Reshaping a minibinder against a helix-turn-helix regulator

Our starting design was an 85-residue minibinder that sat with one strand paired against a strand of its target, while neighbouring binder strands leaned on a target helix. That target was a helix-turn-helix transcriptional regulator from Eubacteriales, or possibly one domain of it.

Here is the target: MTSSSSLILQHYIKLTEFLGKALGPDYEVALHDLTRKDRSIIAIANNYISGREVGAPLTNMALSILRDKSYEHTDYHLHYYSINVNGKDLRSSTFFIKDNGKLIGLLCINFDDSRYRDVCDRILSLCHPDLFVTDVLAQPLPENEDGV

And here is the starting design: GKRELLRKKFGNIYVQMVEDDEGLEFYRASSDESDLNDFDIIPDYTVFLDGGDNAAQVLPHKDVDNDPRELVNMAKEVLKEYRSQ

Modelled complex:
């Protein structure tokens, strides 16, 4: 790691923490240091979404981007579909961190829309109380621990 | 270079299992099968499966509206068929 790359990535560590707080609990923010031999996560916020931790490895998508150098033609991928190890559906975005054109890091934002989907389903159920809504669109309402 | 390991049709979409020259497996998917005949042509989607962890990513390349969960399931079916050979 050059001293320039180290300084850039230290700023992104602070940005990772800030974005996790500013965006809120439905957003996981993860920073990979690609100058490390293991290319692992060095910072992560709201990691209960995926269960990943500092030290977690690259995804196959990230590895493919690194190998085919597609990062040379764009600075990010936005709003792609991902499934984490727990089977949770996420809307993901990845920003490519460069130092003089060299890819040194990945900043990943993973949005869990399940709470928003739950609200939408509840609204729809109230607006469409027929069998069509129940059979096709509506889900059972969430229950708390006591089974209400 | 890249090589095709298997290709399968699922209704209106074709899914192609590919291996790069370092052994990374991924999937190219498109409604136009001719997109898959040349690795330099951009398909509708690239699909990544992350080993045995159930993790996956679907990267769209065009303004297309397929269900990404179905695309992951199609990729898993192609993998299952490839491993059964």
């Amino acid at each position: 790691m050059t001293s320039s790359s180290s300084l850039i990535l230290q700023h992104y560590i602070k940005l990772t923490e800030f974005l996790g707080k500013a965006l809120g609990p439905d957003y996981e923010v993860a920073l990979h240091d690609l100058t490390r031999k293991d290319r692992s996560i060095i910072a992560i916020a709201n990691n209960y979404i995926s269960g990943r931790e500092v030290g977690a490895p690259l995804t196959n998508m990230a590895l493919s981007i690194l190998r085919d150098k597609s990062y040379e033609h764009t600075d990010y991928h936005l709003h792609y579909y991902s499934i984490n190890v727990n089977g949770k559906d996420l809307r993901s975005s990845t920003f490519f961190i460069k130092d003089n054109g060299k890819l040194i890091g990945l900043l990943c934002i993973n949005f869990d829309d399940s709470r928003y989907r739950d609200v939408c389903d509840r609204i729809l159920s109230l607006c469409h109380p027929d069998l069509f809504v129940t059979d096709v669109l509506a889900q059972p309402l969430p229950e708390n621990e006591d089974g209400v | 270079g890249k090589r095709e390991l298997l290709r399968k049709k699922f209704g209106n979409i074709y899914v192609q299992m590919v291996e790069d020259d370092e052994g990374l497996e991924f999937y190219r998917a498109s409604s136009d099968e001719s997109d898959l005949n040349d690795f330099d042509i951009i398909p509708d989607y690239t699909v990544f499966l992350d080993g045995g962890d159930n993790a996956a990513q679907v990267l769209p390349h065009k303004d297309v509206d397929n269900d990404p969960r179905e695309l992951v399931n199609m990729a898993k079916e192609v993998l299952k068929e490839y491993r059964s050979q």

Every structure, and every effect of changing the sequence, was computed by prediction rather than measured.

Along the paired strands, the binder's Ala56 and Val58 made backbone hydrogen bonds with the target's Ile83 and Tyr81. The binder's Leu24, Phe48 and Asp50 gathered around the helix near target Asn60, and its Gln57 and Leu59 touched target Met61. At one edge, binder Asp20 and Glu22 formed salt bridges with target Arg67. At the other, binder Pro68, Arg69 and Val72 rested on target Tyr81.

Trial 1 combined Ile42Pro, Phe48Trp and Asp53Val, and predicted binding went up. Trp48, on the binder's fourth strand, kept the phenylalanine's contacts with target Asn60, Met61 and Ser64. It added a hydrogen bond to Ser64, which tryptophan's ring nitrogen makes possible. Binder Gln57 also gained a hydrogen bond to the backbone of target Met61. Loop positions 42 and 53 had no consistent contact before or after. It is tempting to credit the tryptophan, but the swaps came together. All three were carried forward as the working design.

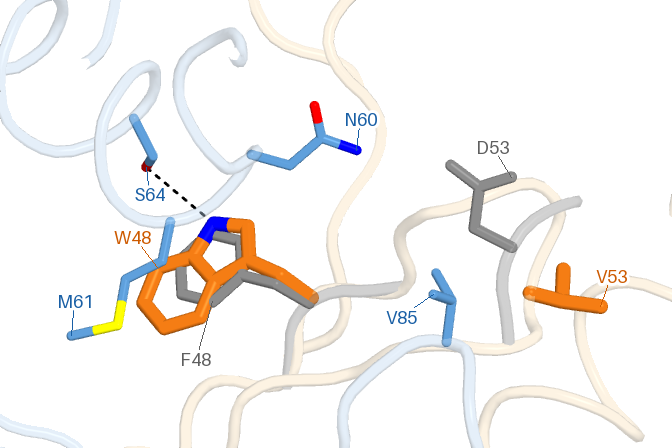
Phe48Trp and Asp53Val, with old side chains in gray, new ones in orange, and target Asn60, Met61, Ser64 and Val85 in blue. Here and below, any dashes link polar atoms that lie close in one sampled model; the text goes by what most predictions agree on, which may be fewer bonds.

In trial 2, Ala56Met was predicted to make a looser binder than the working design. This position lay on the fifth strand, the one paired with the target. Methionine kept the backbone hydrogen bond to target Ile83 and added packing against it, but binder Asp50 lost its contact with target Thr59 and its hydrogen bonds to Asn60. Making room for the longer side chain may have disturbed the fit nearby, and alanine stayed.

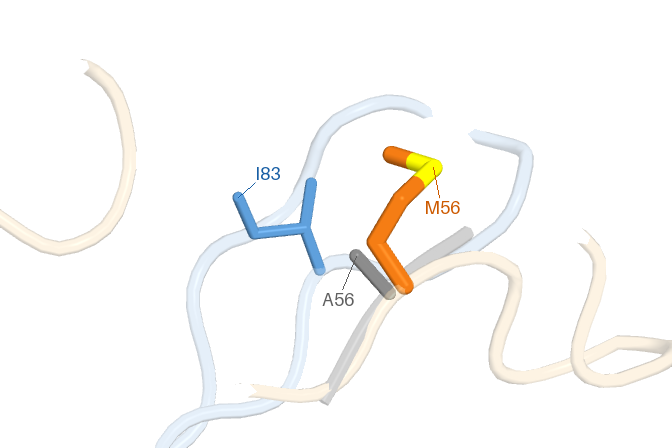
Ala56Met beside target Ile83.

Trial 3 made Gln57Val, which lost heavily to the working design on predicted affinity. Valine, also on the paired strand, still touched target Met61 and Tyr80, but it could not replace glutamine's hydrogen bond to the Met61 backbone. Binder Trp48 lost its hydrogen bond to target Ser64 as well. We can infer that this site called for reach and hydrogen bonding as well as packing.

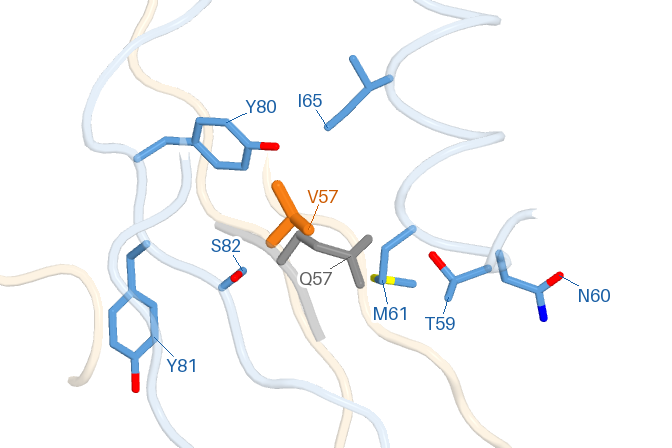
Gln57Val among target residues including Thr59, Met61, Tyr80 and Ser82.

In trial 4, the effect of Pro68Lys on modelled binding was about neutral. Lysine, in the binder's second helix, lay against target Tyr81 as proline had, while neighbouring Arg69 traded its Tyr81 contact for a hydrogen bond to the backbone of target Gly87. Either side chain apparently offered the ring enough carbon surface. The working design kept proline.

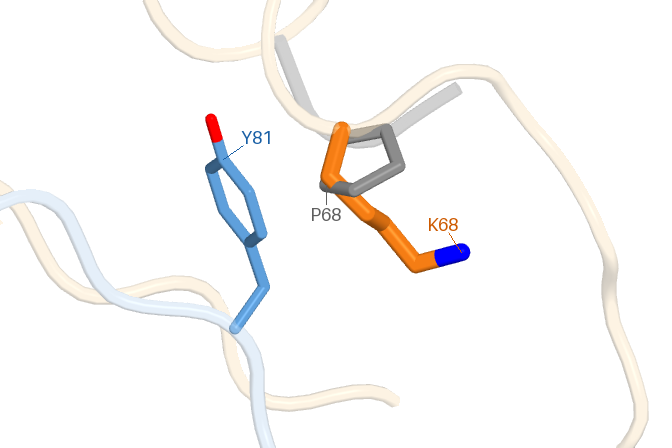
Pro68Lys beside target Tyr81.

With Leu59Thr, in trial 5, predicted binding fell sharply. Leucine had reached from the paired strand to target Met61, His77 and Tyr80, whereas threonine reached only His77. Binder Ala55 also came away from target Asn84 and Val85. A short, polar side chain probably could not fill the space between a methionine and those rings, so leucine remained.

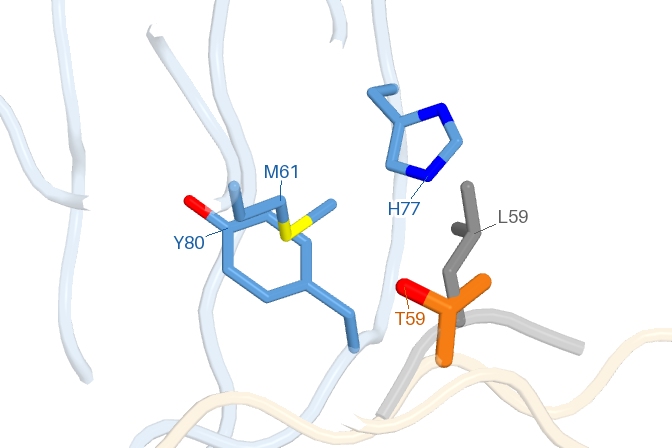
Leu59Thr with target Met61, His77 and Tyr80.

Trial 6 brought Leu24Ile, Leu59Ile and Pro68Ala, and the expected result was a much looser binder. Ile59 and Ala68 kept their predecessors' partners. On the third strand, Ile24 held target Leu63 but exchanged Asn60 and Ser64 for Arg67, and the hydrogen bonds from binder Trp48 and Gln57 disappeared. Isoleucine branches closer to the backbone than leucine, so shape may have mattered, though we cannot single out one swap. None was kept.

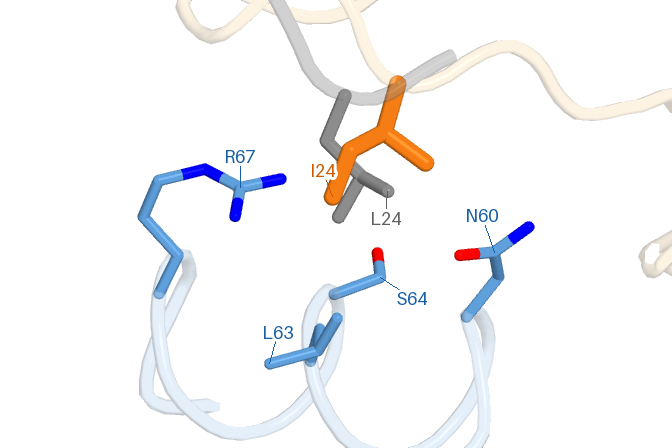
Leu24Ile with target Asn60, Leu63, Ser64 and Arg67.

In trial 7, the Glu22Tyr variant roughly tied with the working design on computed affinity. At this stage the loop residue Glu22 touched target Arg67 without a salt bridge, and tyrosine supplied the same contact, which may explain the tie. Binder Asp20 lost its salt bridge to that arginine at no evident overall cost. Glutamate stayed in place.

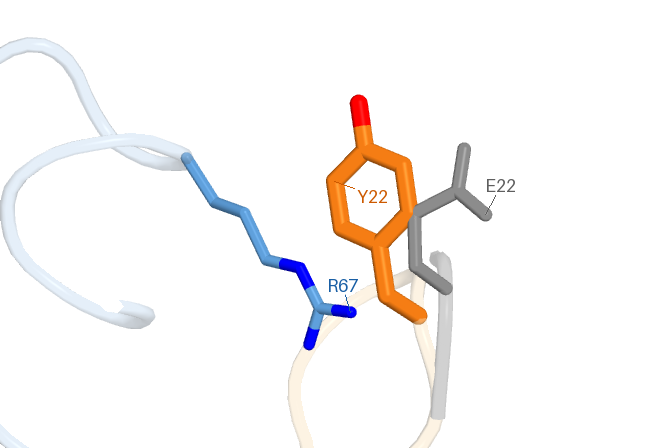
Glu22Tyr beside target Arg67.

The effect of Asp50Lys on predicted binding, in trial 8, was strongly negative. Aspartate, on the fourth strand, had nestled against target Thr59 and Asn60, hydrogen bonding to both the backbone and the side chain of Asn60. Lysine was left with only a bond from its own backbone to that residue. A short, negative side chain is well suited to accepting hydrogen bonds near the start of a helix, and a long, positive one presumably could not take over.

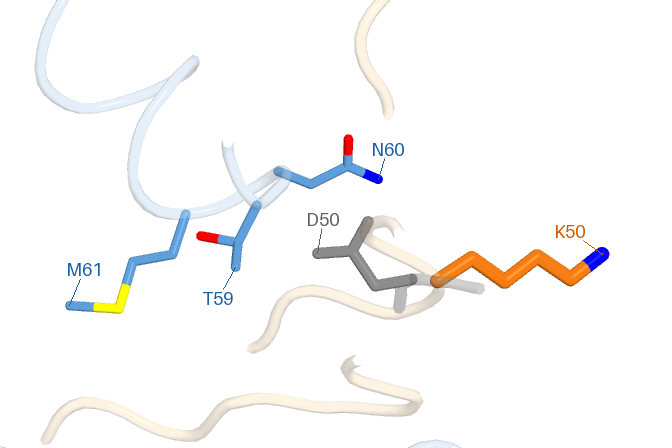
Asp50Lys with target Thr59, Asn60 and Met61.

Trial 9 combined Glu22Trp, Leu24Phe and Asp50Asn, and modelled binding went down. Trp22 touched target Arg67 and Asp68, but Phe24 gave up target Asn60, Leu63 and Ser64 for Arg67 alone. Asn50 kept the hydrogen bond to the backbone of target Asn60, while losing the bond to its side chain and the Thr59 contact. Thinner coverage of the helix was a plausible cause, with the blame unresolved among the swaps. The working design stood.

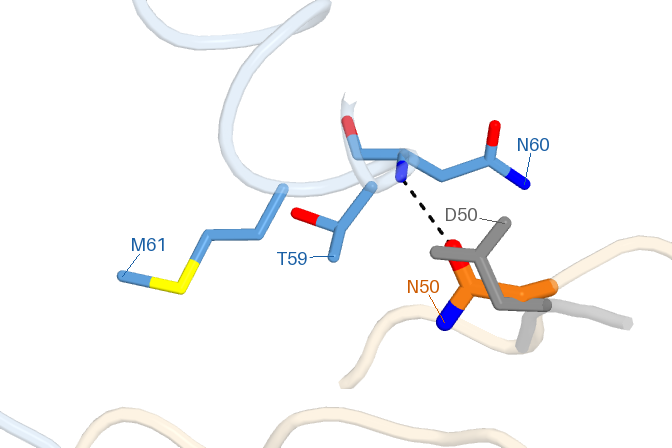
Asp50Asn with target Thr59, Asn60 and Met61.

In trial 10, Leu24Pro, Leu49Gln and Pro68Lys were predicted to loosen binding greatly. The variant could not be placed reliably on the target, so we had no new contacts to read. Proline lacks a backbone amide hydrogen and often disrupts strands, making position 24 a suspect, and Pro68Lys alone had been tolerated. Leu49Gln could also have contributed. The set was dropped.

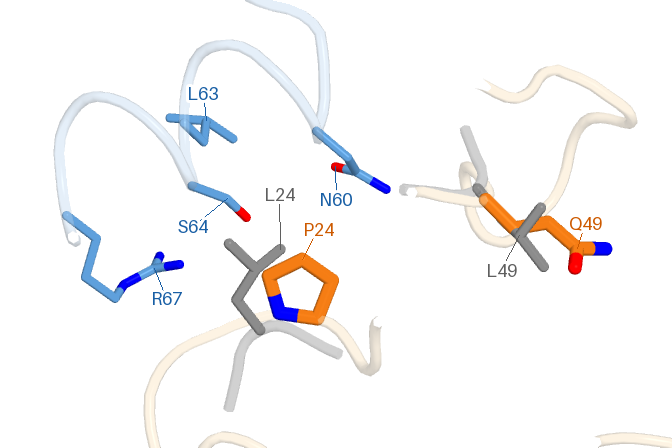
Leu24Pro and Leu49Gln with target Asn60, Leu63, Ser64 and Arg67.

Trial 11's variant, with Leu24Lys, Leu49Asn and Leu59Met, lost to the working design on expected affinity. Met59 retained leucine's partners, and Asn49 preserved the bond from its backbone to target Asn60. Lys24, however, made no lasting contact with the target. Binder Trp48 lost its hydrogen bond, and Gln57 moved its bonding from target Met61 to Thr59 and Ser82. The missing hydrophobic contact at position 24 may have been costly, though it was not tested separately.

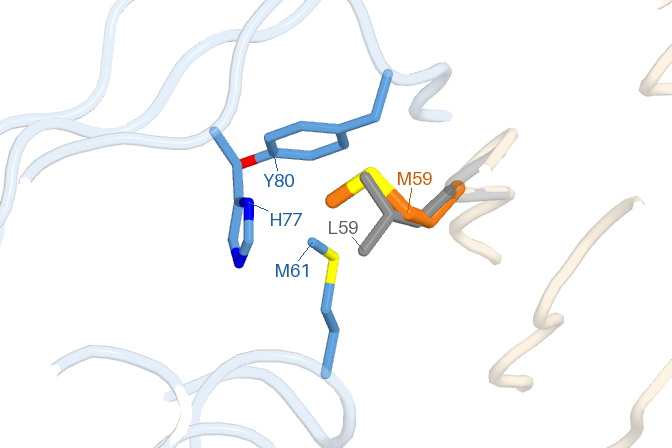
Leu59Met with target Met61, His77 and Tyr80.

In trial 12, the joint effect of Leu49Val, Gln57Glu and Leu59Ile on computed binding was strongly negative. Val49 only grazed target Asn60, without the backbone hydrogen bond, while Ile59 kept the same neighbours. Glu57 still touched target Met61 and Tyr80 but no longer bonded to the Met61 backbone. Glutamate has glutamine's reach without its ability to donate a hydrogen bond, which offers one possible explanation among these swaps. None was carried forward.

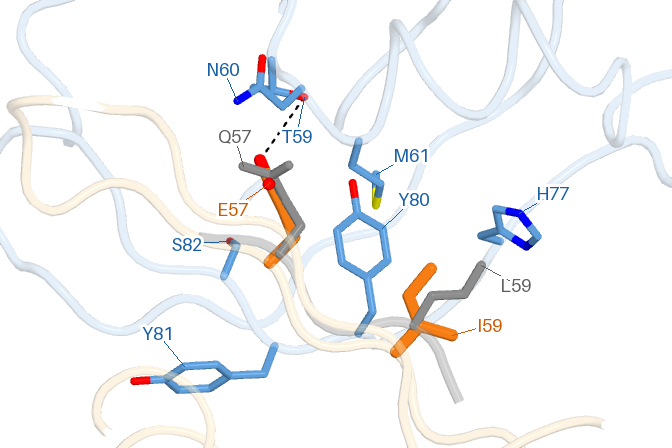
Gln57Glu and Leu59Ile among target residues including Met61, His77, Tyr80 and Ser82.

With Arg69Ser, in trial 13, predicted binding more or less stayed put. Arginine, in the second helix, had leaned on target Tyr81 while sitting near the like charge of target Arg117. Serine scarcely reached the tyrosine, but the charge conflict went away and binder Val72 picked up contact with the ring. Those changes may have cancelled out. The working design kept arginine.

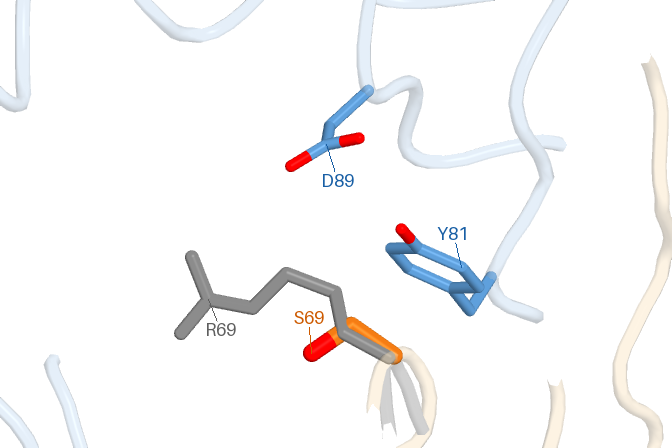
Arg69Ser with target Tyr81 and Asp89.

In trial 14, Asn54Ile was predicted to make a tighter binder. Asparagine, in the loop before the paired strand, had only brushed target Ile83, Asn84 and Val85. Isoleucine settled against target Arg52 and Thr59, both of which offer carbon surface to a hydrophobic neighbour. Next door, binder Val53 now touched target Gly51 and Arg52 and made a backbone hydrogen bond with Val85. Binder Asp50 lost its bond to the side chain of target Asn60, and Ala55 left target Asn84 and Val85, but reseating the loop apparently outweighed that. This became the working design.

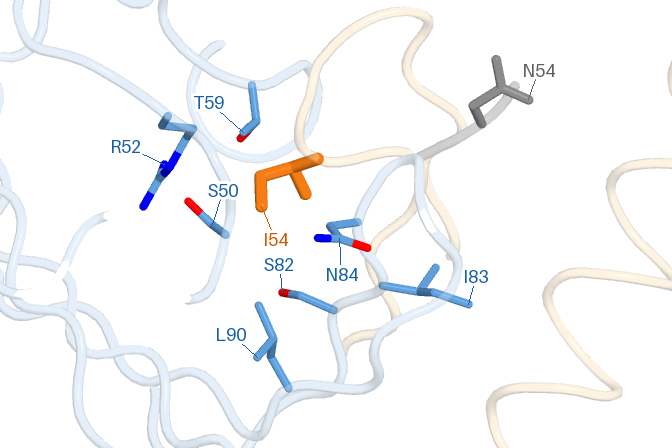
Asn54Ile, with the old binder laid onto the new pose, among target residues including Arg52, Thr59, Ile83 and Asn84.

Against that working design, trial 15's Glu22Ile variant lost on predicted affinity. Glu22 now had a salt bridge with target Arg67, and isoleucine could keep only the packing. Binder Asp20 also lost its bridge to the arginine, although Asp21 gained one. Remember that tyrosine was tolerated here when Glu22 had no bridge to lose. The charge may have mattered more in this pose, though the replacements also differed in shape.

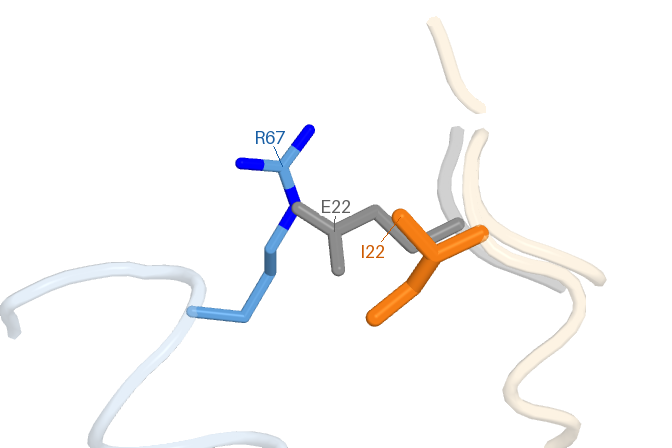
Glu22Ile beside target Arg67.

Trial 16 made Gln57Trp, Pro68Lys and Arg69Phe, and their effect on modelled binding was severely negative. No trustworthy arrangement of the complex emerged. In the working design, Gln57 hydrogen bonded to target Thr59 and Ser82, and Arg69 formed a salt bridge with target Asp89. Tryptophan may have been too bulky for the first site, and phenylalanine could not supply the charge for the second, but the individual effects remained unknown. These swaps were discarded.

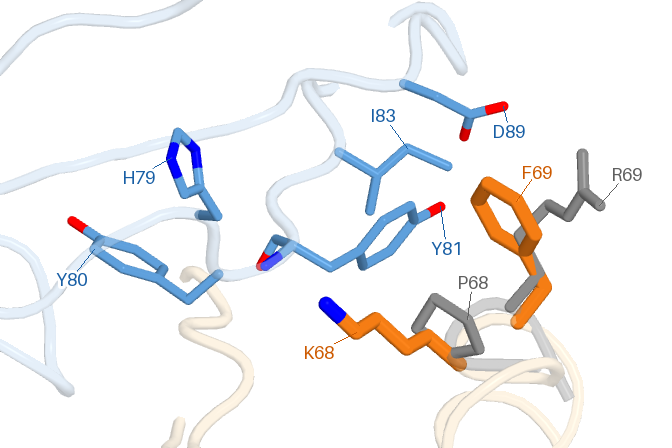
Arg69Phe and Pro68Lys, with the variant laid onto the earlier design's pose, near target residues including Tyr81, Ile83 and Asp89.

With Glu22Asp, Leu24His and Trp48Arg, in trial 17, predicted binding dropped steeply. Asp22 preserved the salt bridge to target Arg67. His24 touched only that arginine, leaving target Asn60, Leu63 and Ser64. Arg48 kept tryptophan's neighbours and hydrogen bonded to target Ser64, but brought a positive charge close to Arg67. Lost hydrophobic packing and charge repulsion could both have played a part, and the working design was unchanged.

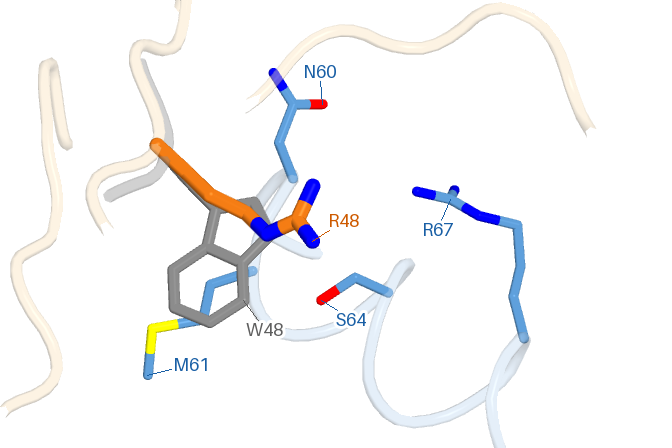
Trp48Arg with target Asn60, Met61, Ser64 and Arg67.

The best design overall was therefore the one from trial 14, carrying Ile42Pro, Phe48Trp, Asp53Val and Asn54Ile. It was predicted to bind far better than the starting design, and its interface was modelled with confidence.

Here is its sequence: GKRELLRKKFGNIYVQMVEDDEGLEFYRASSDESDLNDFDIPPDYTVWLDGGVIAAQVLPHKDVDNDPRELVNMAKEVLKEYRSQ

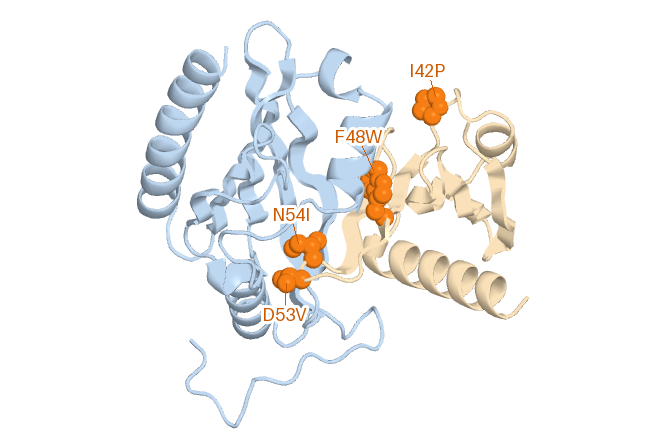
The whole final complex, with the target in pale blue, the binder in pale orange, and side chains that differ from the start as orange spheres.

So what did this target want from a binder? The predictions favored backbone pairing from binder positions 53, 55, 56 and 58 to target Val85, Ile83 and Tyr81, supported by a hydrophobic Ile54 against target Arg52 and Thr59. The single swaps also pointed to a short hydrogen bond acceptor, aspartate, at binder position 50, a neutral amide with reach, glutamine, at 57, and a full-sized hydrophobic leucine at 59. With less certainty, because the evidence came from combinations, the predictions favored binder Leu24 and Trp48 over the target helix. An acid at binder position 22 suited target Arg67 in the final pose, while positions 68 and 69 each tolerated the single swap tried there.

The predictions argued against extra bulk at binder position 56, lysine at 50, and shorter side chains at 57 or 59. More tentatively, they argued against replacing Leu24, or putting a positive charge at 48 beside the target's Arg67.